A methionine on a helix of the bacterial enzyme 3-hydroxyacyl-ACP dehydratase sits at the centre of the site considered here, with a strand on one side and a loop bearing histidine and aromatic residues on the other. The binder is an 81-residue miniprotein.

Target sequence: MIRDEIEKTALADIDMSSPDTGSQKFCPAADFIGFNGHFPDYPILPAMLQVLFGVLVSEKILGKKLTLKKLDKAKFMVQIKPEETIAVTSKIIQTAPDKPGTGIKARVIITVAEKKAASMTLLLDPA

Starting binder sequence: MQTGAEILEELLEMFDDLDKESFEKLLNDYFSSKYSKPYYKKRKFSKEIQSLIKKEMKKKGIKKLFAYLPNGEKIELIEVE

Backbone model:
Amino acid sequence: MIRDEIEKTALADIDMSSPDTGSQKFCPAADFIGFNGHFPDYPILPAMLQVLFGVLVSEKILGKKLTLKKLDKAKFMVQIKPEETIAVTSKIIQTAPDKPGTGIKARVIITVAEKKAASMTLLLDPA
Amino acid sequence: MQTGAEILEELLEMFDDLDKESFEKLLNDYFSSKYSKPYYKKRKFSKEIQSLIKKEMKKKGIKKLFAYLPNGEKIELIEVE
């Protein structure tokens, strides 16, 4: 299962800088299954997986499972190759604490060698 | 051991609740690479991956899938009828 395989690539537990912001480092090795088929002879981390990394880190911050409803302002600026260390940072942005049932926003940034590789806003609901 | 198509299928299922526009962007970006236009003309994606992508495109009402070249040009990869 891809969720478990992602967790195996974690270098450390999530590092919480505040109650709503956390960062976790991962290093997908050359044999990480997320590279399978993407692409033969030129492995790069798919944008879909980068989004899933963001969802997983957001789940850890909130302590609950989440469903992705919308991807907003997504940019994938740098290809991520096997054996590169990535830092996945998510900041939870409360939309309306007095409006139950509104979606959760997470601002996600992925860096490689301290360069921004991806940025996105996730609109999430509890699973 | 999971194949590339099985991995892609699992990812697509995790994002089944994603809205059409966001899903289309993720499909588009899945195939984006540094490859040149001649590479895309010569390279065949597996029939299994193509079939899976077409199935998901039909479910979401997406007719065309693109790849982005290093120069920013879009190339159409897959079209459903």
């Amino acid at each position: 299962m891809i969720r478990d395989e992602i967790e195996k690539t974690a270098l450390a537990d999530i590092d919480m800088s505040s109650p709503d912001t956390g960062s976790q480092k991962f290093c997908p090795a050359a044999d990480f299954i997320g590279f399978n088929g993407h692409f033969p002879d030129y492995p790069i981390l798919p944008a879909m997986l980068q989004v899933l990394f963001g969802v997983l880190v957001s789940e850890k911050i909130l302590g609950k499972k989440l469903t992705l409803k919308k991807l907003d302002k997504a940019k994938f600026m740098v290809q991520i190759k096997p054996e590169e260390t990535i830092a996945v940072t998510s900041k939870i942005i409360q939309t309306a604490p007095d409006k139950p049932g509104t979606g959760i926003k997470a601002r996600v940034i992925i860096t490689v060698a301290e360069k921004k590789a991806a940025s996105m806003t996730l609109l999430l609901d509890p699973a | 051991m999971q194949t590339g198509a099985e991995i892609l299928e699992e990812l697509l299922e995790m994002f089944d609740d994603l809205d059409k526009e966001s899903f289309e962007k993720l499909l588009n970006d899945y195939f984006s690479s540094k490859y040149s236009k001649p590479y895309y003309k010569k390279r065949k994606f597996s029939k299994e991956i193509q079939s899976l992508i077409k199935k998901e495109m039909k479910k979401k009402g997406i007719k065309k899938l693109f790849a982005y070249l290093p120069n920013g040009e879009k190339i159409e990869l897959i079209e459903v009828e």

All structures and changes in binding described here come from computational prediction, not laboratory measurement.

Initially, binder L8, L11, L12 and F15 in helix 1, and L26 and Y30 in helix 2, surround that methionine, target M48. The loop between the helices follows target T67 to K70, and helix 2 extends toward target H38. Each variant is made from the current lead, the best design so far.

## Variant 1: S33E

The helix 2 replacement S33E is predicted to improve binding. Serine only grazes target F39, I44 and Q79, whereas glutamate hydrogen-bonds to target H38 and rests against H38 and F39. Its greater reach probably lets a polar tip engage this loop. Binder K34 and Y40 also gain contact with target F39, and S33E is carried forward.

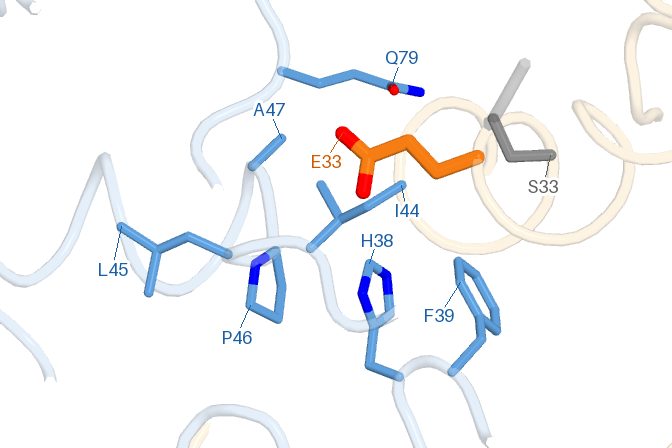
S33E near target H38, F39 and I44, with the old side chain gray, the new one orange and target residues blue. Each close-up shows one of several predicted models, with close polar atoms joined by dashes; only those that persist from model to model count as bonds in the text.

## Variant 2: Q2F, L11I, D17V, L27E

Together, Q2F, L11I, D17V and L27E are predicted to impair binding severely. No reliable pose emerges, so the new contacts are unknown. Reshaping binder L11, which lies against target M48, and placing a charge at nearby binder position 27 may disturb the hydrophobic centre.

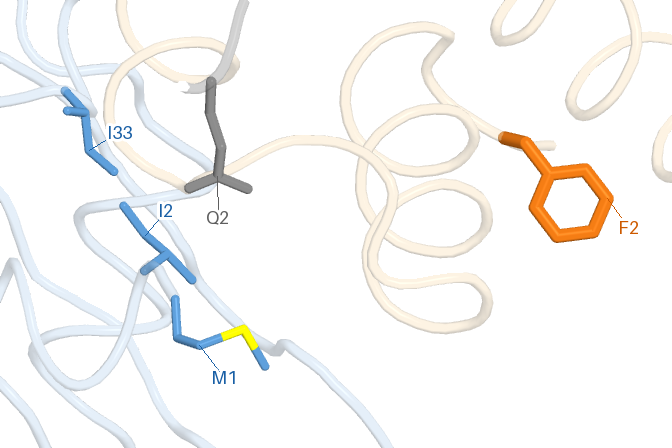
Q2F overlaid on the earlier design's pose, near target M1, I2 and I33.

## Variant 3: M14A, L26A, D29E, E33D

Combining M14A, L26A, D29E and E33D is predicted to impair binding. The alanines keep only faint contact with target L52, M48 and L71, and the shorter D33 loses target H38 and F39. Binder E29 still meets target F76. The shortened side chains are therefore the likelier causes, though their effects cannot be separated.

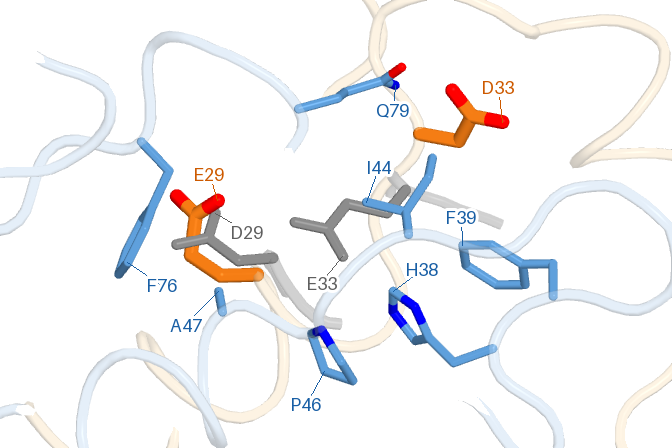
E33D and D29E beside target H38, F39 and F76.

## Variant 4: F15I, D19G

F15I with D19G is predicted to impair binding greatly, and the binder cannot be placed with confidence. In the current lead, F15 lies among target M48, V51, L52 and L68, while the D19 backbone hydrogen-bonds to that of target K69. Isoleucine may underfill the hydrophobic patch, and glycine may loosen the loop.

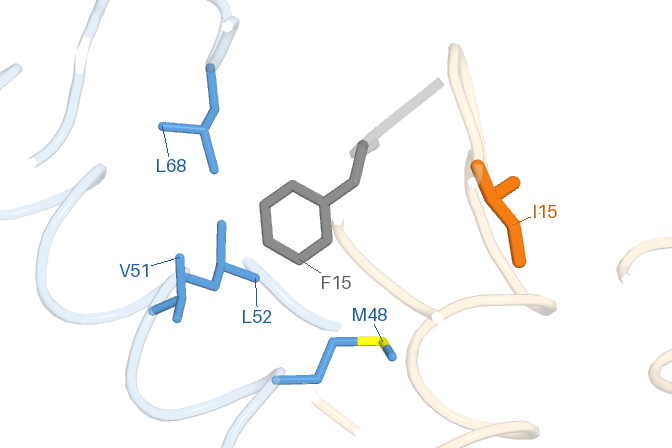
F15I superimposed on the earlier pose, among target M48, V51, L52 and L68.

## Variant 5: L8P

On its own, L8P is predicted to impair binding. Leucine's contact with target M48 disappears, and binder Q2, I7 and L12 also lose contacts. Proline lacks the backbone hydrogen needed for helical hydrogen bonding, so distortion of helix 1 could explain why the losses spread.

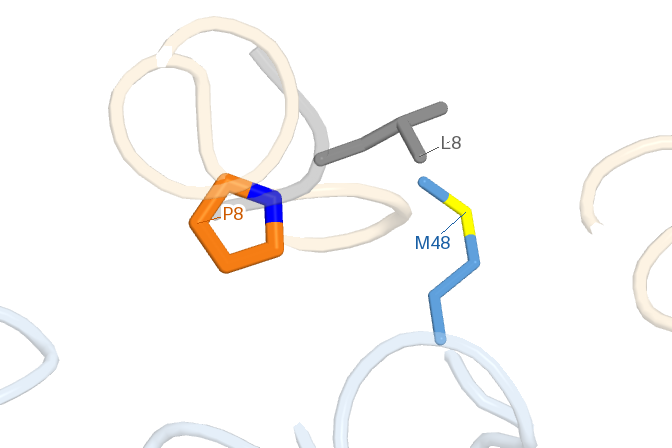
L8P next to target M48.

## Variant 6: L12F, S22I, K34N, K37F

The set L12F, S22I, K34N and K37F is predicted to impair binding sharply, leaving the pose uncertain. Binder S22 normally hydrogen-bonds to the backbone of target L71, which an isoleucine side chain cannot do, and F12 might crowd target M48. The replaced lysines also touch target F39 and Y42, so several causes are plausible.

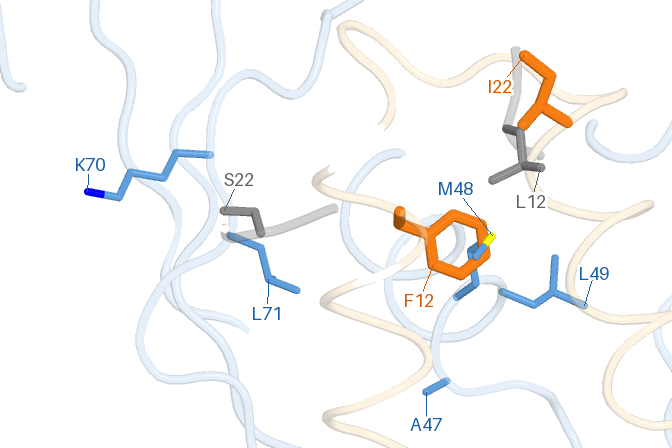
L12F and S22I laid onto the earlier pose, near target M48, K70 and L71.

## Variant 7: Y30H

Y30H, in helix 2, is predicted to leave binding essentially unchanged. Histidine keeps tyrosine's contact with target H38, adds packing against target P46 and M48, and forms hydrogen bonds with H38 and M48. Losses elsewhere, including the hydrogen bond from binder E33 to target H38, may offset these gains. The current lead retains Y30.

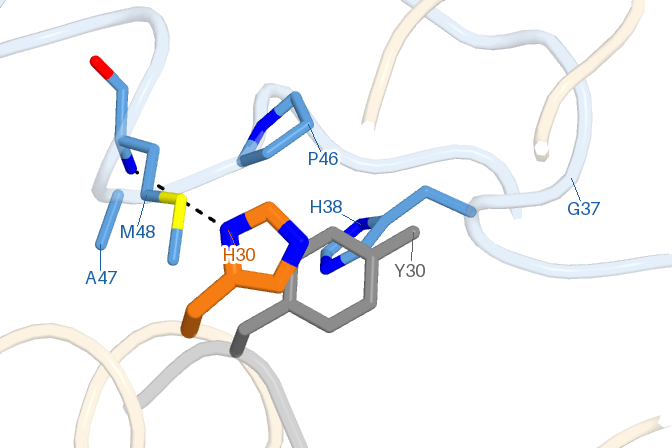
Y30H beside target H38, P46 and M48.

## Variant 8: L11H, Y40V

Pairing L11H with Y40V is predicted to impair binding strongly. Binder position 11 trades target M48 for L49, and V40 gives up tyrosine's contacts with target F39 and P40. A polar histidine probably suits the hydrophobic face of helix 1 poorly, although its effect is not isolated.

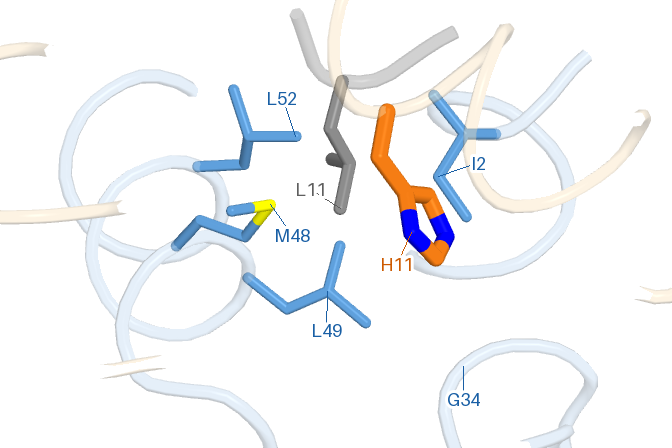
L11H near target M48, L49 and L52.

## Variant 9: D19A, Y30S

D19A and Y30S are jointly predicted to impair binding. Alanine preserves the backbone hydrogen bond to target K69 but loses target K70. The small S30 only brushes target H38, and binder E33 also loses its hold on that histidine. Reduced packing around target H38 is a plausible cause.

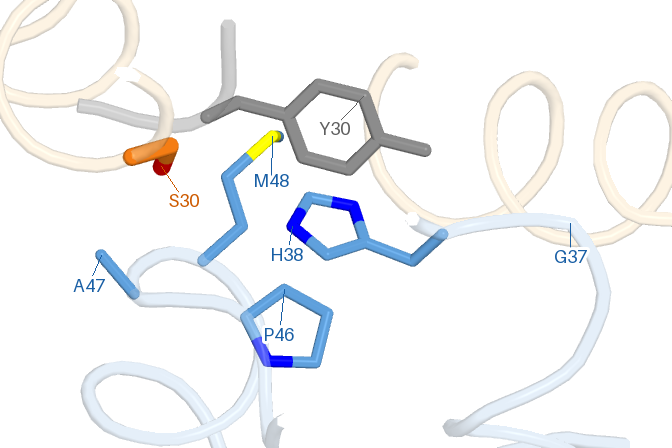
Y30S facing target H38, A47 and M48.

## Variant 10: D17E, K34Y, K37Q, N71D

The combination of D17E, K34Y, K37Q and N71D is predicted to improve binding. In the connecting loop, E17 keeps target T67 and adds a salt bridge to target K69, probably because glutamate reaches farther than aspartate. Binder Y34 stays against target F39, Q37 touches target F39 as well as Y42, and position 71 makes no lasting contact. No single replacement can be credited, and all four enter the current lead.

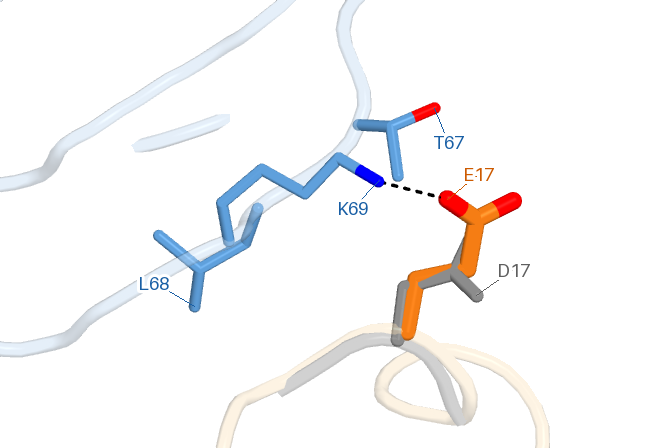
D17E alongside target T67, L68 and K69.

## Variant 11: Q2R, M14I

Q2R together with M14I is predicted to improve binding. Arginine keeps the backbone hydrogen bond to target N36, while isoleucine in helix 1 retains target L52 but loses target I2 and R3. Elsewhere, binder L18 gains target K69 and binder E33 gains target A47. Contacts at the replaced positions do not explain the improvement. Both replacements are carried forward.

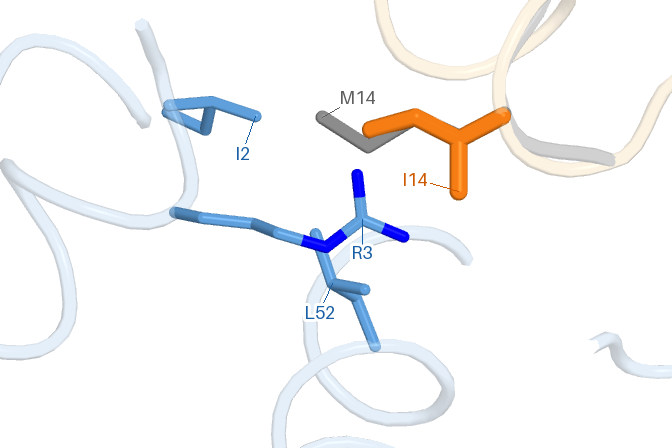
M14I near target I2, R3 and L52.

## Variant 12: T3S, D19S

With T3S and D19S, predicted binding stays about the same. Binder position 3 still skims target N36, and S19 keeps the backbone bond to target K69 while losing target K70. This suggests that the aspartate side chain is dispensable here. Neither replacement is kept.

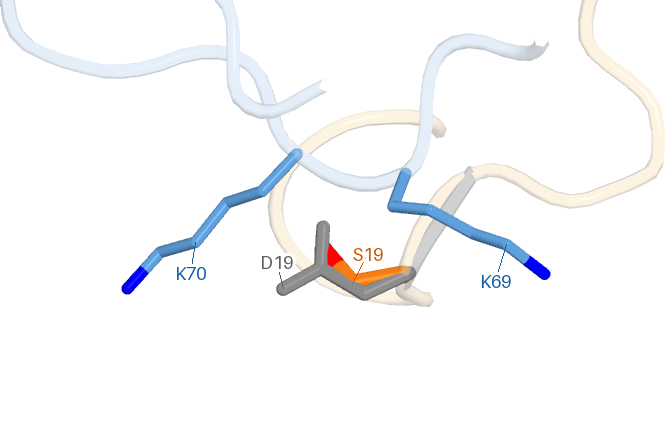
D19S beside target K69 and K70.

## Variant 13: E79R

E79R, near the binder's C-terminus, is predicted to impair binding severely. Neither side chain has a steady contact with the target, so direct contacts offer no explanation. The charge reversal may act through the binder's own structure, since binder L18 and K25 lose contacts and E33 loses its hydrogen bond to target H38.

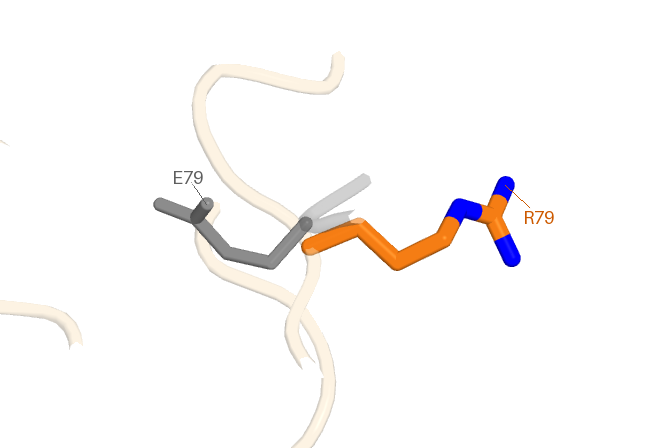
E79R, with no target residue close enough to be drawn.

## Variant 14: D29Q

The helix 2 replacement D29Q is predicted to have little effect on binding. Glutamine remains against target F76 and adds target A47, while binder K25 loses target A74. A negative charge thus appears unnecessary at this position. The current lead keeps D29.

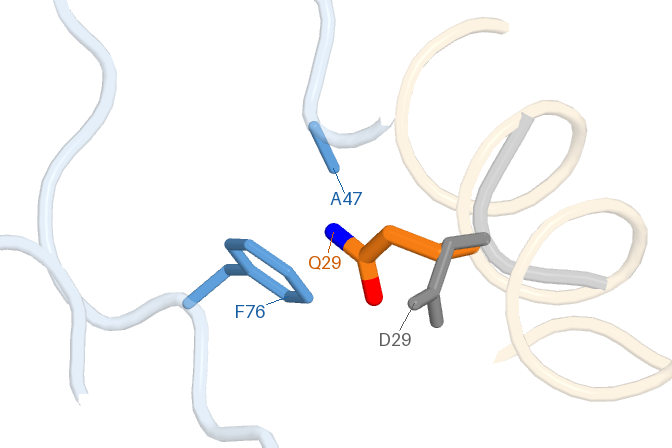
D29Q near target A47 and F76.

## Variant 15: L11F, L18H

Introducing L11F and L18H is predicted to impair binding greatly, and no dependable pose results. In the current lead, L11 meets target M48 and L49, and L18 lies along target L68, K69 and K70. Phenylalanine may be too bulky for the first site, or histidine too polar for the second.

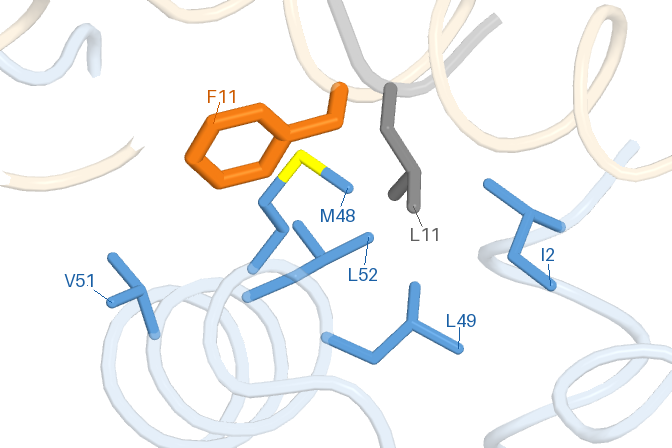
L11F overlaid on the earlier pose, near target M48, L49 and L52.

## Variant 16: L11S, I14Q, K25I, L26K

L11S, I14Q, K25I and L26K together are predicted to impair binding strongly. Many contacts persist: S11 touches target M48, Q14 adds a hydrogen bond to target R3, and K26 lies against target M48, V51 and L71, although I25 loses target A74. The likely problem is chemical, because polar and charged groups shed water at a cost that nonpolar surroundings cannot repay.

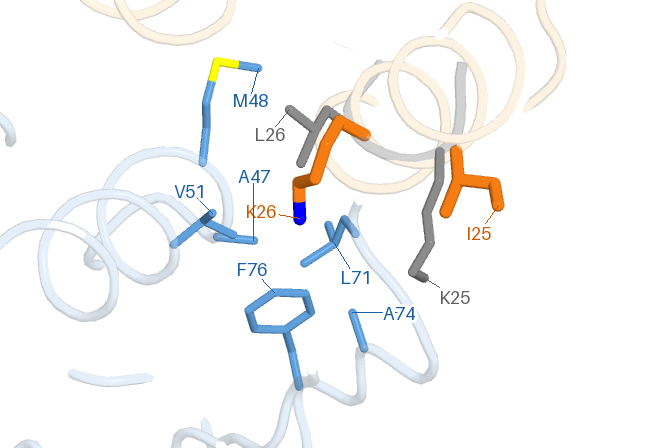
L26K and K25I near target M48, V51, L71 and A74.

## Variant 17: G4A, K25E, L27I, S36N

As a group, G4A, K25E, L27I and S36N are predicted to impair binding sharply. Binder A4 gains target G37, but N36 loses serine's hydrogen bond to target Q79. E25 only grazes target L71 and A74, and I27 scarcely reaches target M48. These modest shifts do not clearly account for so large an effect.

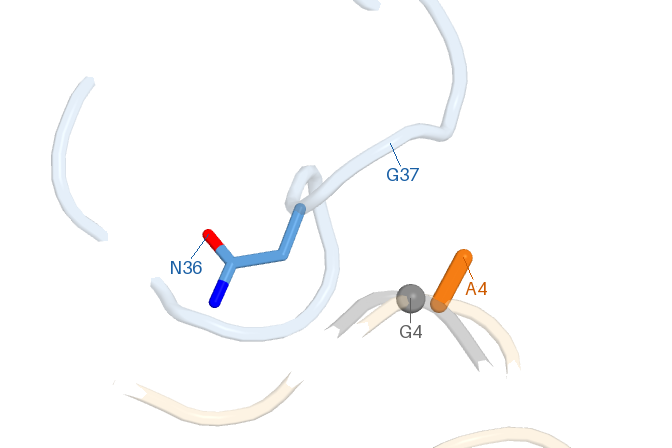
G4A beside target N36 and G37.

## Variant 18: I7K, F15W, E33F, P38R

The replacements I7K, F15W, E33F and P38R are predicted to impair binding severely. Binder K7 gains hydrogen bonds to the target backbone and W15 additionally reaches target V55. However, F33 forfeits glutamate's hydrogen bonds to target H38 and A47, R38 leaves target Y42, and binder L8 and L12 lose target M48. These losses probably outweigh the added contacts.

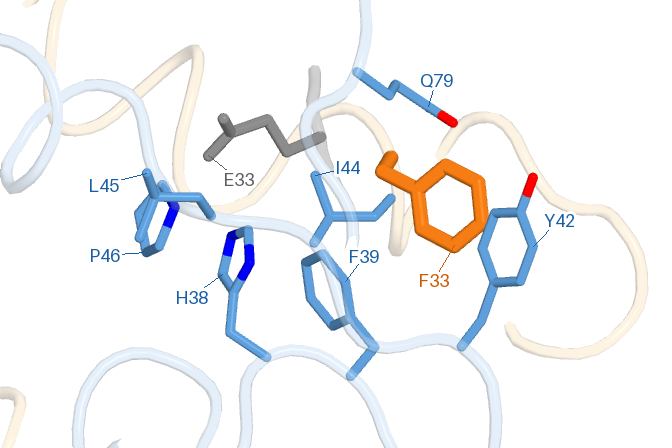
E33F among target H38, F39, Y42 and I44.

## Variant 19: L8P, Y30N, Y34F, Q37S

Combining L8P, Y30N, Y34F and Q37S is predicted to impair binding greatly. As in variant 5, binder positions 8 and 12 lose target M48. N30 shifts from target H38 to A47, F34 keeps target F39, and S37 retains only target Y42. Proline probably contributes, but its milder effect alone suggests that other replacements add to the damage.

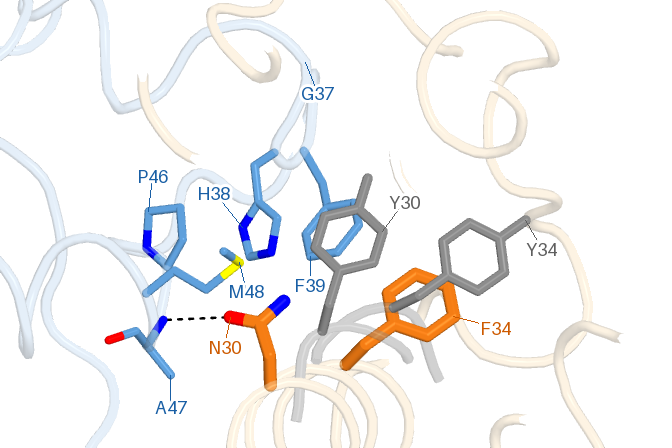
Y30N and Y34F near target H38, F39 and A47.

## Final design

The best design is variant 11, which carries Q2R, M14I, D17E, S33E, K34Y, K37Q and N71D and is predicted to bind far better than the starting binder.

Final binder sequence: MRTGAEILEELLEIFDELDKESFEKLLNDYFSEYYSQPYYKKRKFSKEIQSLIKKEMKKKGIKKLFAYLPDGEKIELIEVE

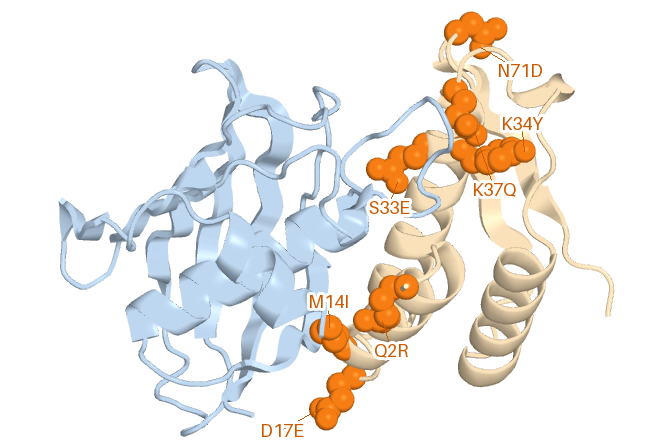
The final complex, with the target pale blue, the binder pale orange and side chains that differ from the start as orange spheres.

## What the target wants

The predictions favor a hydrophobic centre around target M48, supplied by binder L8, L11, L12, F15 and L26, with I14 against target L52. Along the target strand, they favor a loop that pairs its backbone with target K69 at binder position 19, flanked by acidic E17, nonpolar L18 and the small hydrogen-bonding S22. Most of these preferences are inferred from combined replacements.

The clearest single gain is glutamate at binder position 33, which in the final model hydrogen-bonds to target H38 and the backbone of target A47. Nearby, binder Y34 and Q37 cover target F39 and Y42. Binder position 30 accepts tyrosine or histidine, and positions 19 and 29 tolerate neutral polar side chains.

The predictions disfavor proline at binder position 8 and arginine at position 79, even though the latter lies outside the interface. They also disfavor combinations that shrink the central hydrophobic side chains, enlarge them or make them polar, even when new contacts appear.